Scientist: The target is a DUF3764 domain-containing protein from an unclassified Synechococcus.

Target sequence: MLTHIVTFDLAVPYSQWLEGFDAHAAKRTEFGITTVFRGKAADADDKVCVILQAEPGVLERFMEASAEAMKDAGHKPETTQVKVYTA

Starting binder: SLEVFFEALREVIAPYRRDPGDLEYAFDLAERMVEGPEAARRFAEADPERGRKFRSLRFFLRAWEGEIREHPEEVREYLRELRRELEAEAAAAQ

Folding the sequences together gives this model.
């Protein structure tokens, strides 16, 4: 089980991105991804942080399978940074 | 899985039962998604105001397009059953 701190920029307001993120909740659960946190930078509406827990390789497969949907929701894929932690 | 999709679909669509026009649009959009993602996109683009209002449902259906494409008749049947159920609930609440 790995904890992923994922940050990225948006092309849309946070509230609009959040609609897409929440709409994928059941799909994330099917992949075995647990959402620990989702939010935006306190002083910016276009910077997101999500903290996700999943087994190795799972988040990568989910992101690949969801790439177009994430872009449509406003995610700027070139801005994605992932830091991975284990307990 | 198709079971997870159906459970999630019920949760996403059920709130629209409070407005018969919204419920009708939601099911029509889902039916177009069974025909294909291009049909659903054209349907939403034909009425941009409603397409914007239903953006969350559009995202949801797109997330599950693989399951919909693999099981079109099962999804179509579930949509018919769910539509009857929610329309009956809406009518009873009047």
């Amino acid at each position: 089980m790995l904890t992923h701190i994922v940050t990225f920029d948006l092309a849309v307001p946070y509230s609009q991105w959040l609609e897409g993120f929440d709409a994928h909740a059941a799909k994330r659960t099917e992949f075995g991804i647990t959402t620990v946190f989702r939010g935006k930078a306190a002083d910016a509406d276009d910077k997101v942080c999500v903290i996700l827990q999943a087994e190795p390789g799972v988040l990568e497969r989910f992101m690949e399978a969801s790439a177009e949907a994430m872009k449509d929701a406003g995610h700027k894929p070139e801005t994605t940074q992932v830091k991975v932690y284990t307990a | 899985s198709l079971e997870v999709f159906f459970e999630a679909l019920r949760e996403v669509i059920a709130p629209y039962r409070r407005d018969p026009g919204d419920l009708e649009y939601a099911f029509d959009l889902a039916e177009r998604m069974v025909e294909g993602p291009e049909a659903a996109r054209r349907f939403a683009e034909a009425d941009p105001e409603r397409g914007r209002k239903f953006r969350s449902l559009r995202f949801f259906l797109r997330a599950w397009e693989g399951e919909i494409r693999e099981h079109p008749e099962e999804v179509r049947e579930y949509l018919r059953e769910l539509r009857r159920e929610l329309e009956a609930e809406a009518a009873a609440a009047q």

Colleague: All structures and binding outcomes here are computed predictions, not measurements.

Scientist: What do the binder substitutions F59L, F60L and E67P, all in helix 4, do in the first trial?

Colleague: Predicted affinity falls. Proline can disrupt a helix, but neither the start nor this variant is placed reliably on the target, so contacts cannot explain the loss.

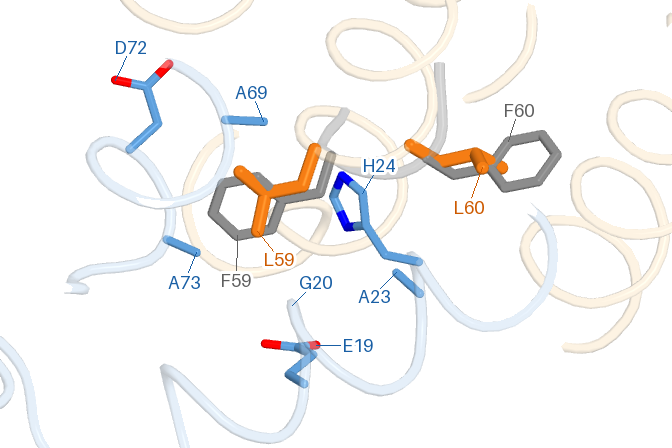
Binder substitutions F59L and F60L are shown with target Glu19, Ala23 and Asp72, with old side chains gray, new ones orange and target residues blue. The close-ups each come from a single predicted structure, whose polar contacts are dashed; the text follows the consensus of the predictions, so the two can differ.

Scientist: What about A63E and W64F in the same helix?

Colleague: The modelled interaction gets weaker. The pair adds negative charge and shrinks an aromatic side chain, and the binder's placement remains uncertain.

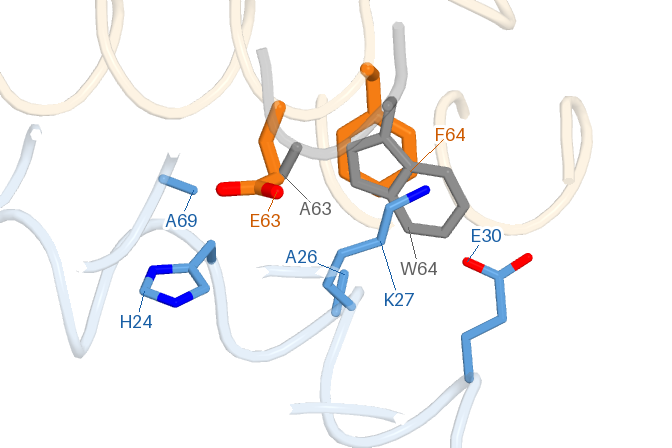
A63E and W64F appear with target His24, Lys27 and Glu30.

Scientist: And F59M, A63L and E67S?

Colleague: That variant is predicted to bind worse than the start. It loses a ring and a charge and gains bulk at 63, without settling into a dependable position.

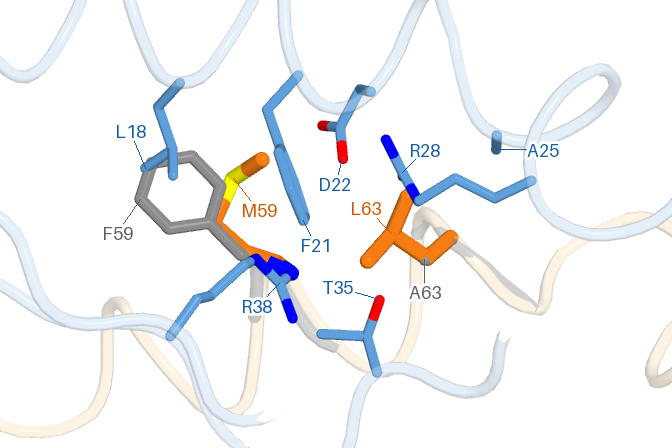
F59M and A63L appear with target Phe21, Asp22 and Arg28, the old binder overlaid on the new pose.

Scientist: How do F54Y and R62K in helix 4 fare with L86A in helix 5?

Colleague: The predicted effect is negative. The first two are conservative, while shortening leucine might cost internal packing, though that is conjecture.

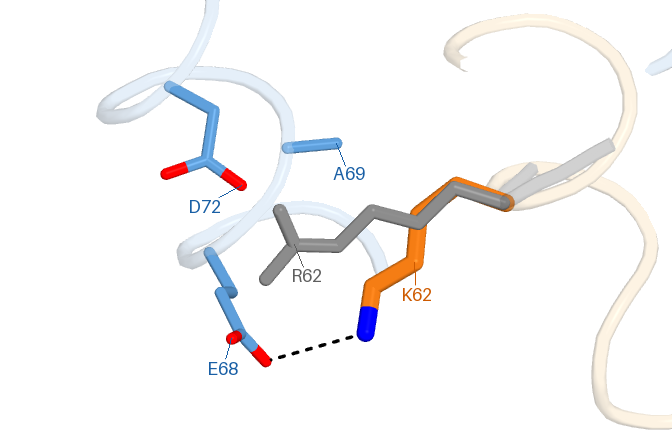
R62K is shown with target Glu68, Ala69 and Asp72.

Scientist: What happens with R55F and W64F?

Colleague: The modelled interface deteriorates. Both helix 4 side chains lose their hydrogen-bond donors, but there are no trustworthy contacts to compare.

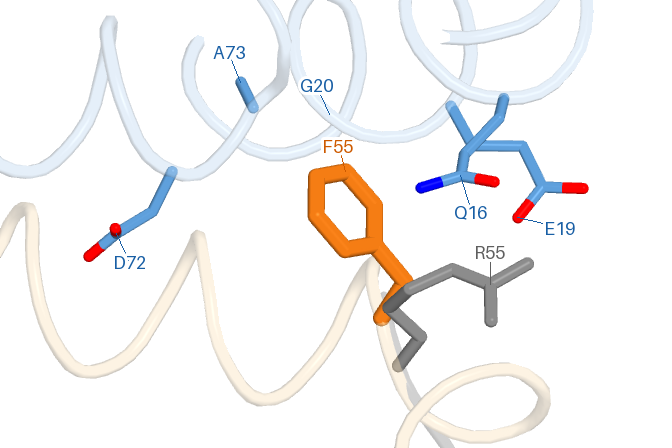
R55F appears with target Gln16, Glu19 and Asp72.

Scientist: And the trial of F60L, R62E and A63H?

Colleague: Predicted affinity falls. The charge at 62 reverses, but its effect cannot be separated from the neighbouring changes.

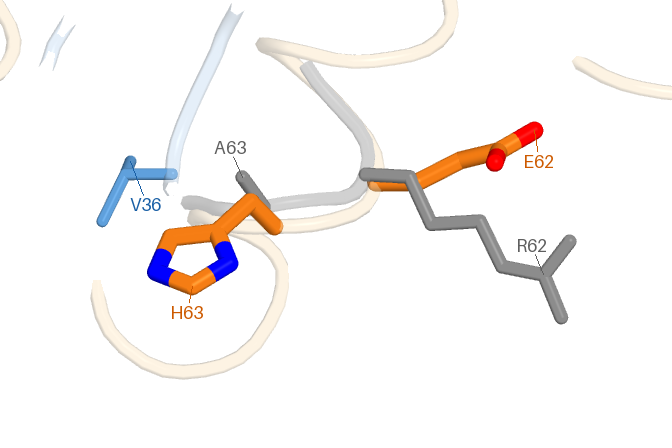
A63H and R62E appear with target Val36, the old binder overlaid on the new pose.

Scientist: What comes of R55Q with F59K?

Colleague: The modelled interaction weakens. A positive charge moves one turn along helix 4, replacing a ring, and where the binder sits is still unresolved.

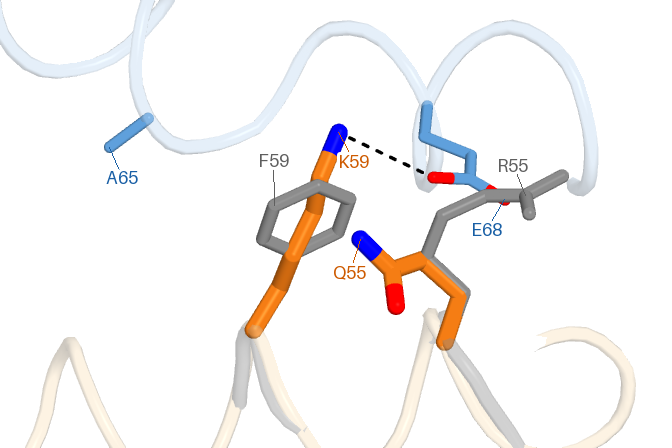
F59K and R55Q appear with target Ala65 and Glu68, the old binder superimposed on the new pose.

Scientist: How about A8I in helix 1, together with R55L?

Colleague: This design is predicted to bind worse. Both sites become more hydrophobic, yet no clear binding arrangement emerges.

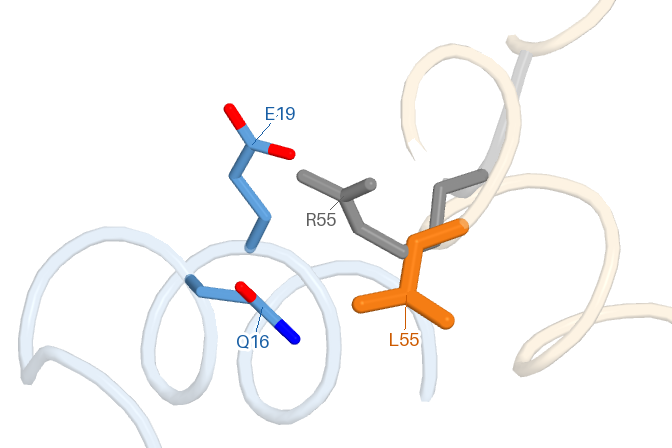
R55L is shown with target Gln16 and Glu19.

Scientist: What do W64F and E67W do?

Colleague: Their predicted effect is negative. Every variant with W64F so far loses, though always with another substitution that could be responsible.

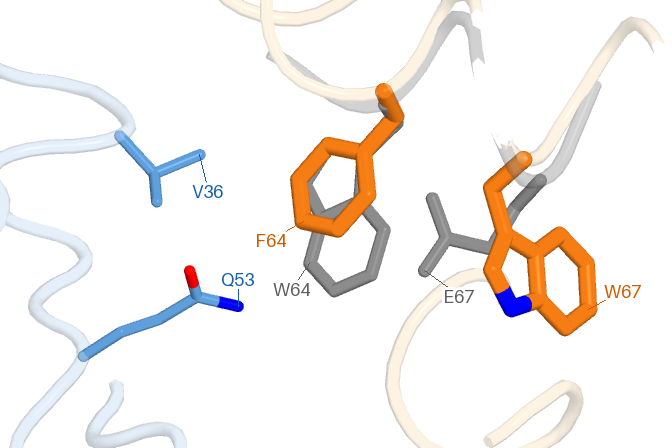
W64F and E67W appear with target Val36 and Gln53, the old binder overlaid on the new pose.

Scientist: And F59L with E67Y?

Colleague: Predicted affinity drops. Helix 4 loses a ring at 59 and gains one at 67, with no reliable structure to explain the result.

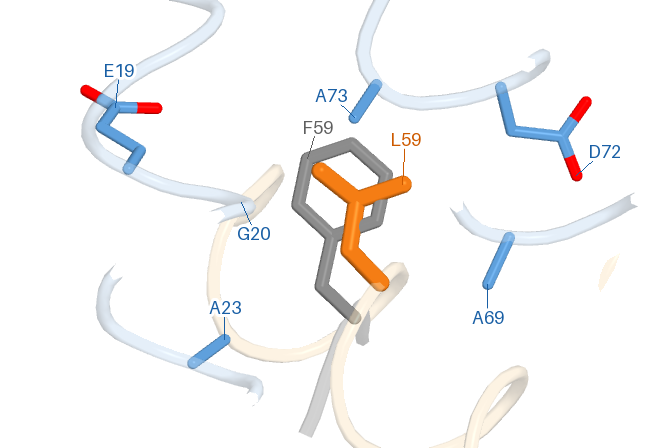
F59L appears with target Glu19, Gly20 and Ala73.

Scientist: How does R62A with W64Y fare?

Colleague: The modelled interaction gets weaker. Helix 4 gives up a positive charge and trades tryptophan for a smaller ring, but the placement is too uncertain to link this to contacts. The start remains the incumbent.

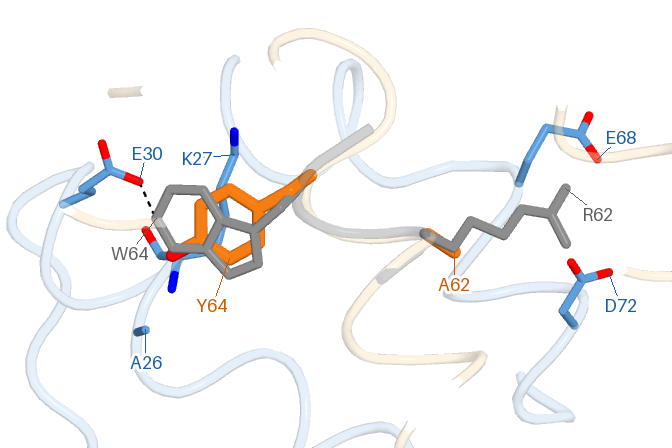
W64Y and R62A appear with target Lys27, Glu30, Glu68 and Asp72.

Scientist: What about A8S with F59Y?

Colleague: The modelled interface improves, and the binder now has a credible placement. Its Tyr59 hydrogen-bonds to target Gln16 and rests against Glu19, Gly20 and Ala73, while its Ser8 only grazes target Ala26. The small glycine and alanine plausibly leave room for a ring, and tyrosine adds a hydroxyl that phenylalanine lacks. That suggests Tyr59 matters, though the trial does not isolate it. Both substitutions enter the new incumbent.

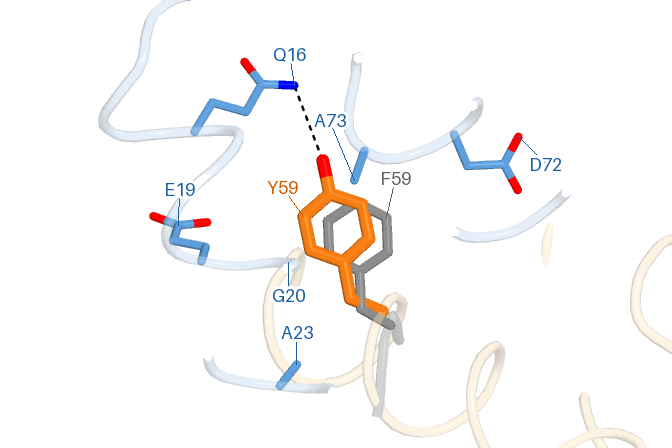
F59Y is shown with target Gln16, Glu19, Gly20 and Ala73.

Scientist: What happens with S1N, in the binder's opening loop, plus Y59G and R62M?

Colleague: Predicted affinity falls sharply, and the binder loses its defined position. In the incumbent, Ser1 hydrogen-bonds to target Glu30 through both backbone and side chain, while Arg62 forms salt bridges with target Glu68 and Asp72 and lies against Ala69. Methionine cannot make those bridges, and glycine removes the ring at 59 along with its bond to target Gln16. Any of the three could contribute, and none is kept.

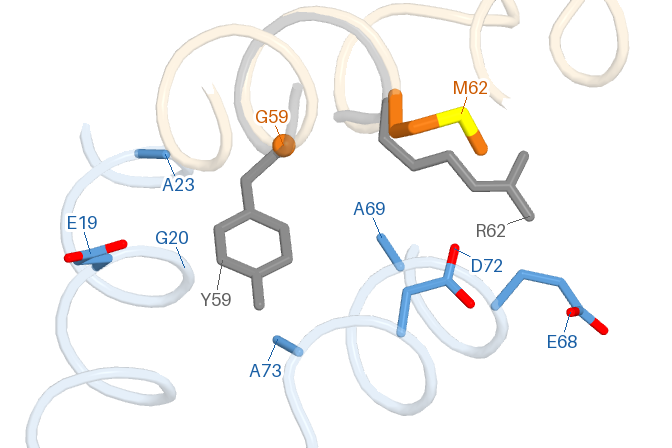
Y59G and R62M appear with target Glu19, Gly20, Glu68 and Asp72, the variant overlaid on the earlier design's pose.

Scientist: And E7R and R17L in helix 1, with E87R in helix 5?

Colleague: This variant is predicted to bind far better. None of these positions makes a consistent target contact before or after, but new contacts appear elsewhere. Binder Val4 packs against target Glu30, binder Arg58 forms a salt bridge with target Asp72, and binder Arg62 packs against target Glu68. The binder's net charge rises by three, which may suit this acidic site, although an indirect shift of its helices is also possible. All three substitutions carry forward.

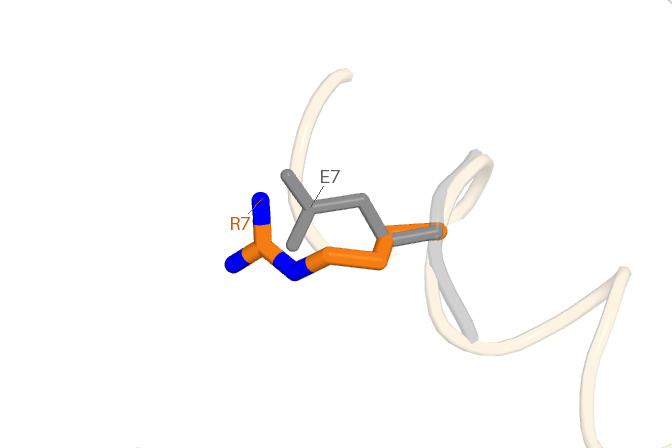
E7R is shown, with no target residue close enough to be drawn.

Scientist: What do F54L and G66D in helix 4 do?

Colleague: The modelled interaction gets stronger. Neither phenylalanine nor leucine at 54 holds a lasting contact with the target. Nor does Gly66, and its replacement Asp66 merely brushes target Ala65, so contacts do not explain the gain. Replacing a flexible glycine might steady the helix. Both join the incumbent.

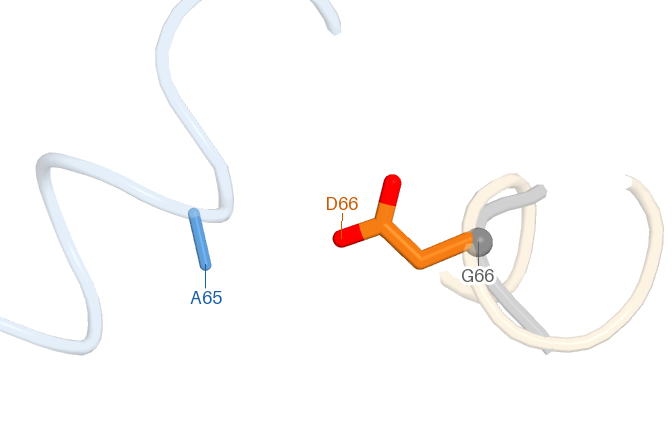
G66D appears with target Ala65.

Scientist: How about R58F and F60W, in that same helix?

Colleague: The predicted effect is negative. Binder Trp60 packs against target Ala23, which Phe60 hardly reaches, and binder Tyr59 gains a hydrogen bond to the backbone of target Asp72. But Phe58 only rests against Asp72, where Arg58 forms a salt bridge. Losing that charge pair probably outweighs the added contacts. The incumbent stays.

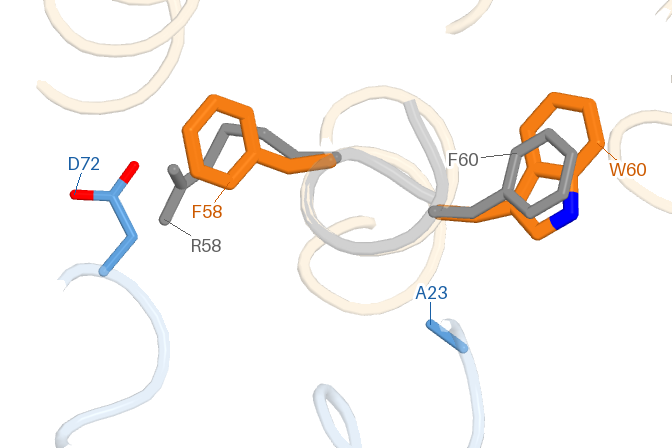
R58F and F60W are shown with target Ala23 and Asp72.

Scientist: And R55I, Y59F and W64Y?

Colleague: The modelled interface deteriorates greatly, leaving no dependable placement. In the incumbent, Arg55 lies against target Gln16 and forms a salt bridge with Glu19, Tyr59 hydrogen-bonds to target Gln16, and Trp64 covers target Ala26, Lys27 and Glu30. Isoleucine lacks the charge, phenylalanine lacks the hydroxyl, and tyrosine offers less surface than tryptophan. Each loss plausibly matters, but their shares are unknown. The incumbent is unchanged.

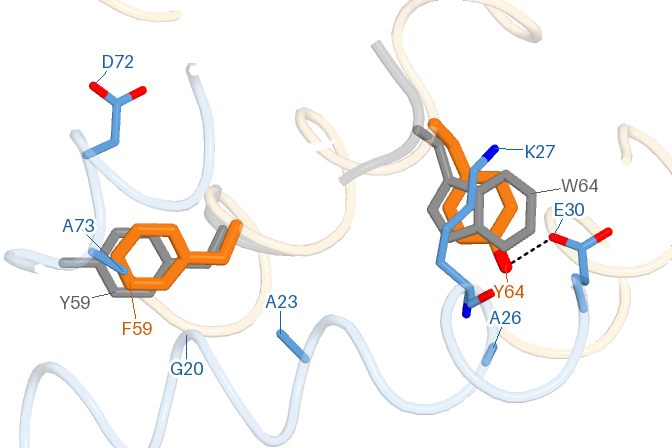
Y59F and W64Y appear with target Gly20, Ala26, Lys27, Glu30 and Ala73.

Scientist: Which design is best overall?

Colleague: It is the incumbent carrying E7R, A8S, R17L, F54L, F59Y, G66D and E87R. It is predicted to bind far better than the start, with a confidently modelled interface.

Final binder: SLEVFFRSLREVIAPYLRDPGDLEYAFDLAERMVEGPEAARRFAEADPERGRKLRSLRYFLRAWEDEIREHPEEVREYLRELRRELRAEAAAAQ

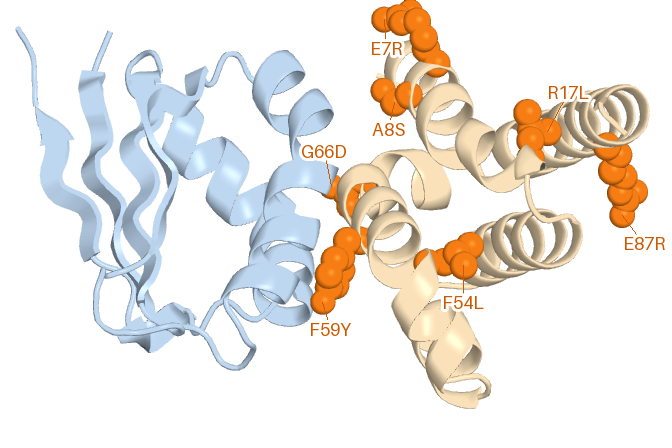
The whole final complex is shown with the target pale blue, the binder pale orange and the side chains that differ from the start as orange spheres.

Scientist: So what does this target want from a binder?

Colleague: The predictions favor a helix that presents arginines to the target's acidic residues and aromatic rings to its helical surface. On binder helix 4, that means tyrosine at 59, bonding to target Gln16 and lying over Gly20 and Ala73, and tryptophan at 64, covering target Ala26, Lys27 and Glu30. Binder Arg55 pairs with target Glu19, while Arg58 and Arg62, joined by Arg41 from helix 3, converge on target Asp72.

Around these, binder Ala63 fits against target His24, and the backbone of binder Ser1 hydrogen-bonds to target Glu30. Binder Glu67 forms a salt bridge with target Lys27, though it also sits near the like charge of Glu30.

The predictions disfavor variants that strip the interface arginines of their charge or replace Tyr59 or Trp64, and extra packing alone does not guarantee a gain. Positions outside the interface deserve attention too, since the large predicted improvement comes from a set of them that adds positive charge. Every trial changes several residues at once, so each single-position preference remains an inference.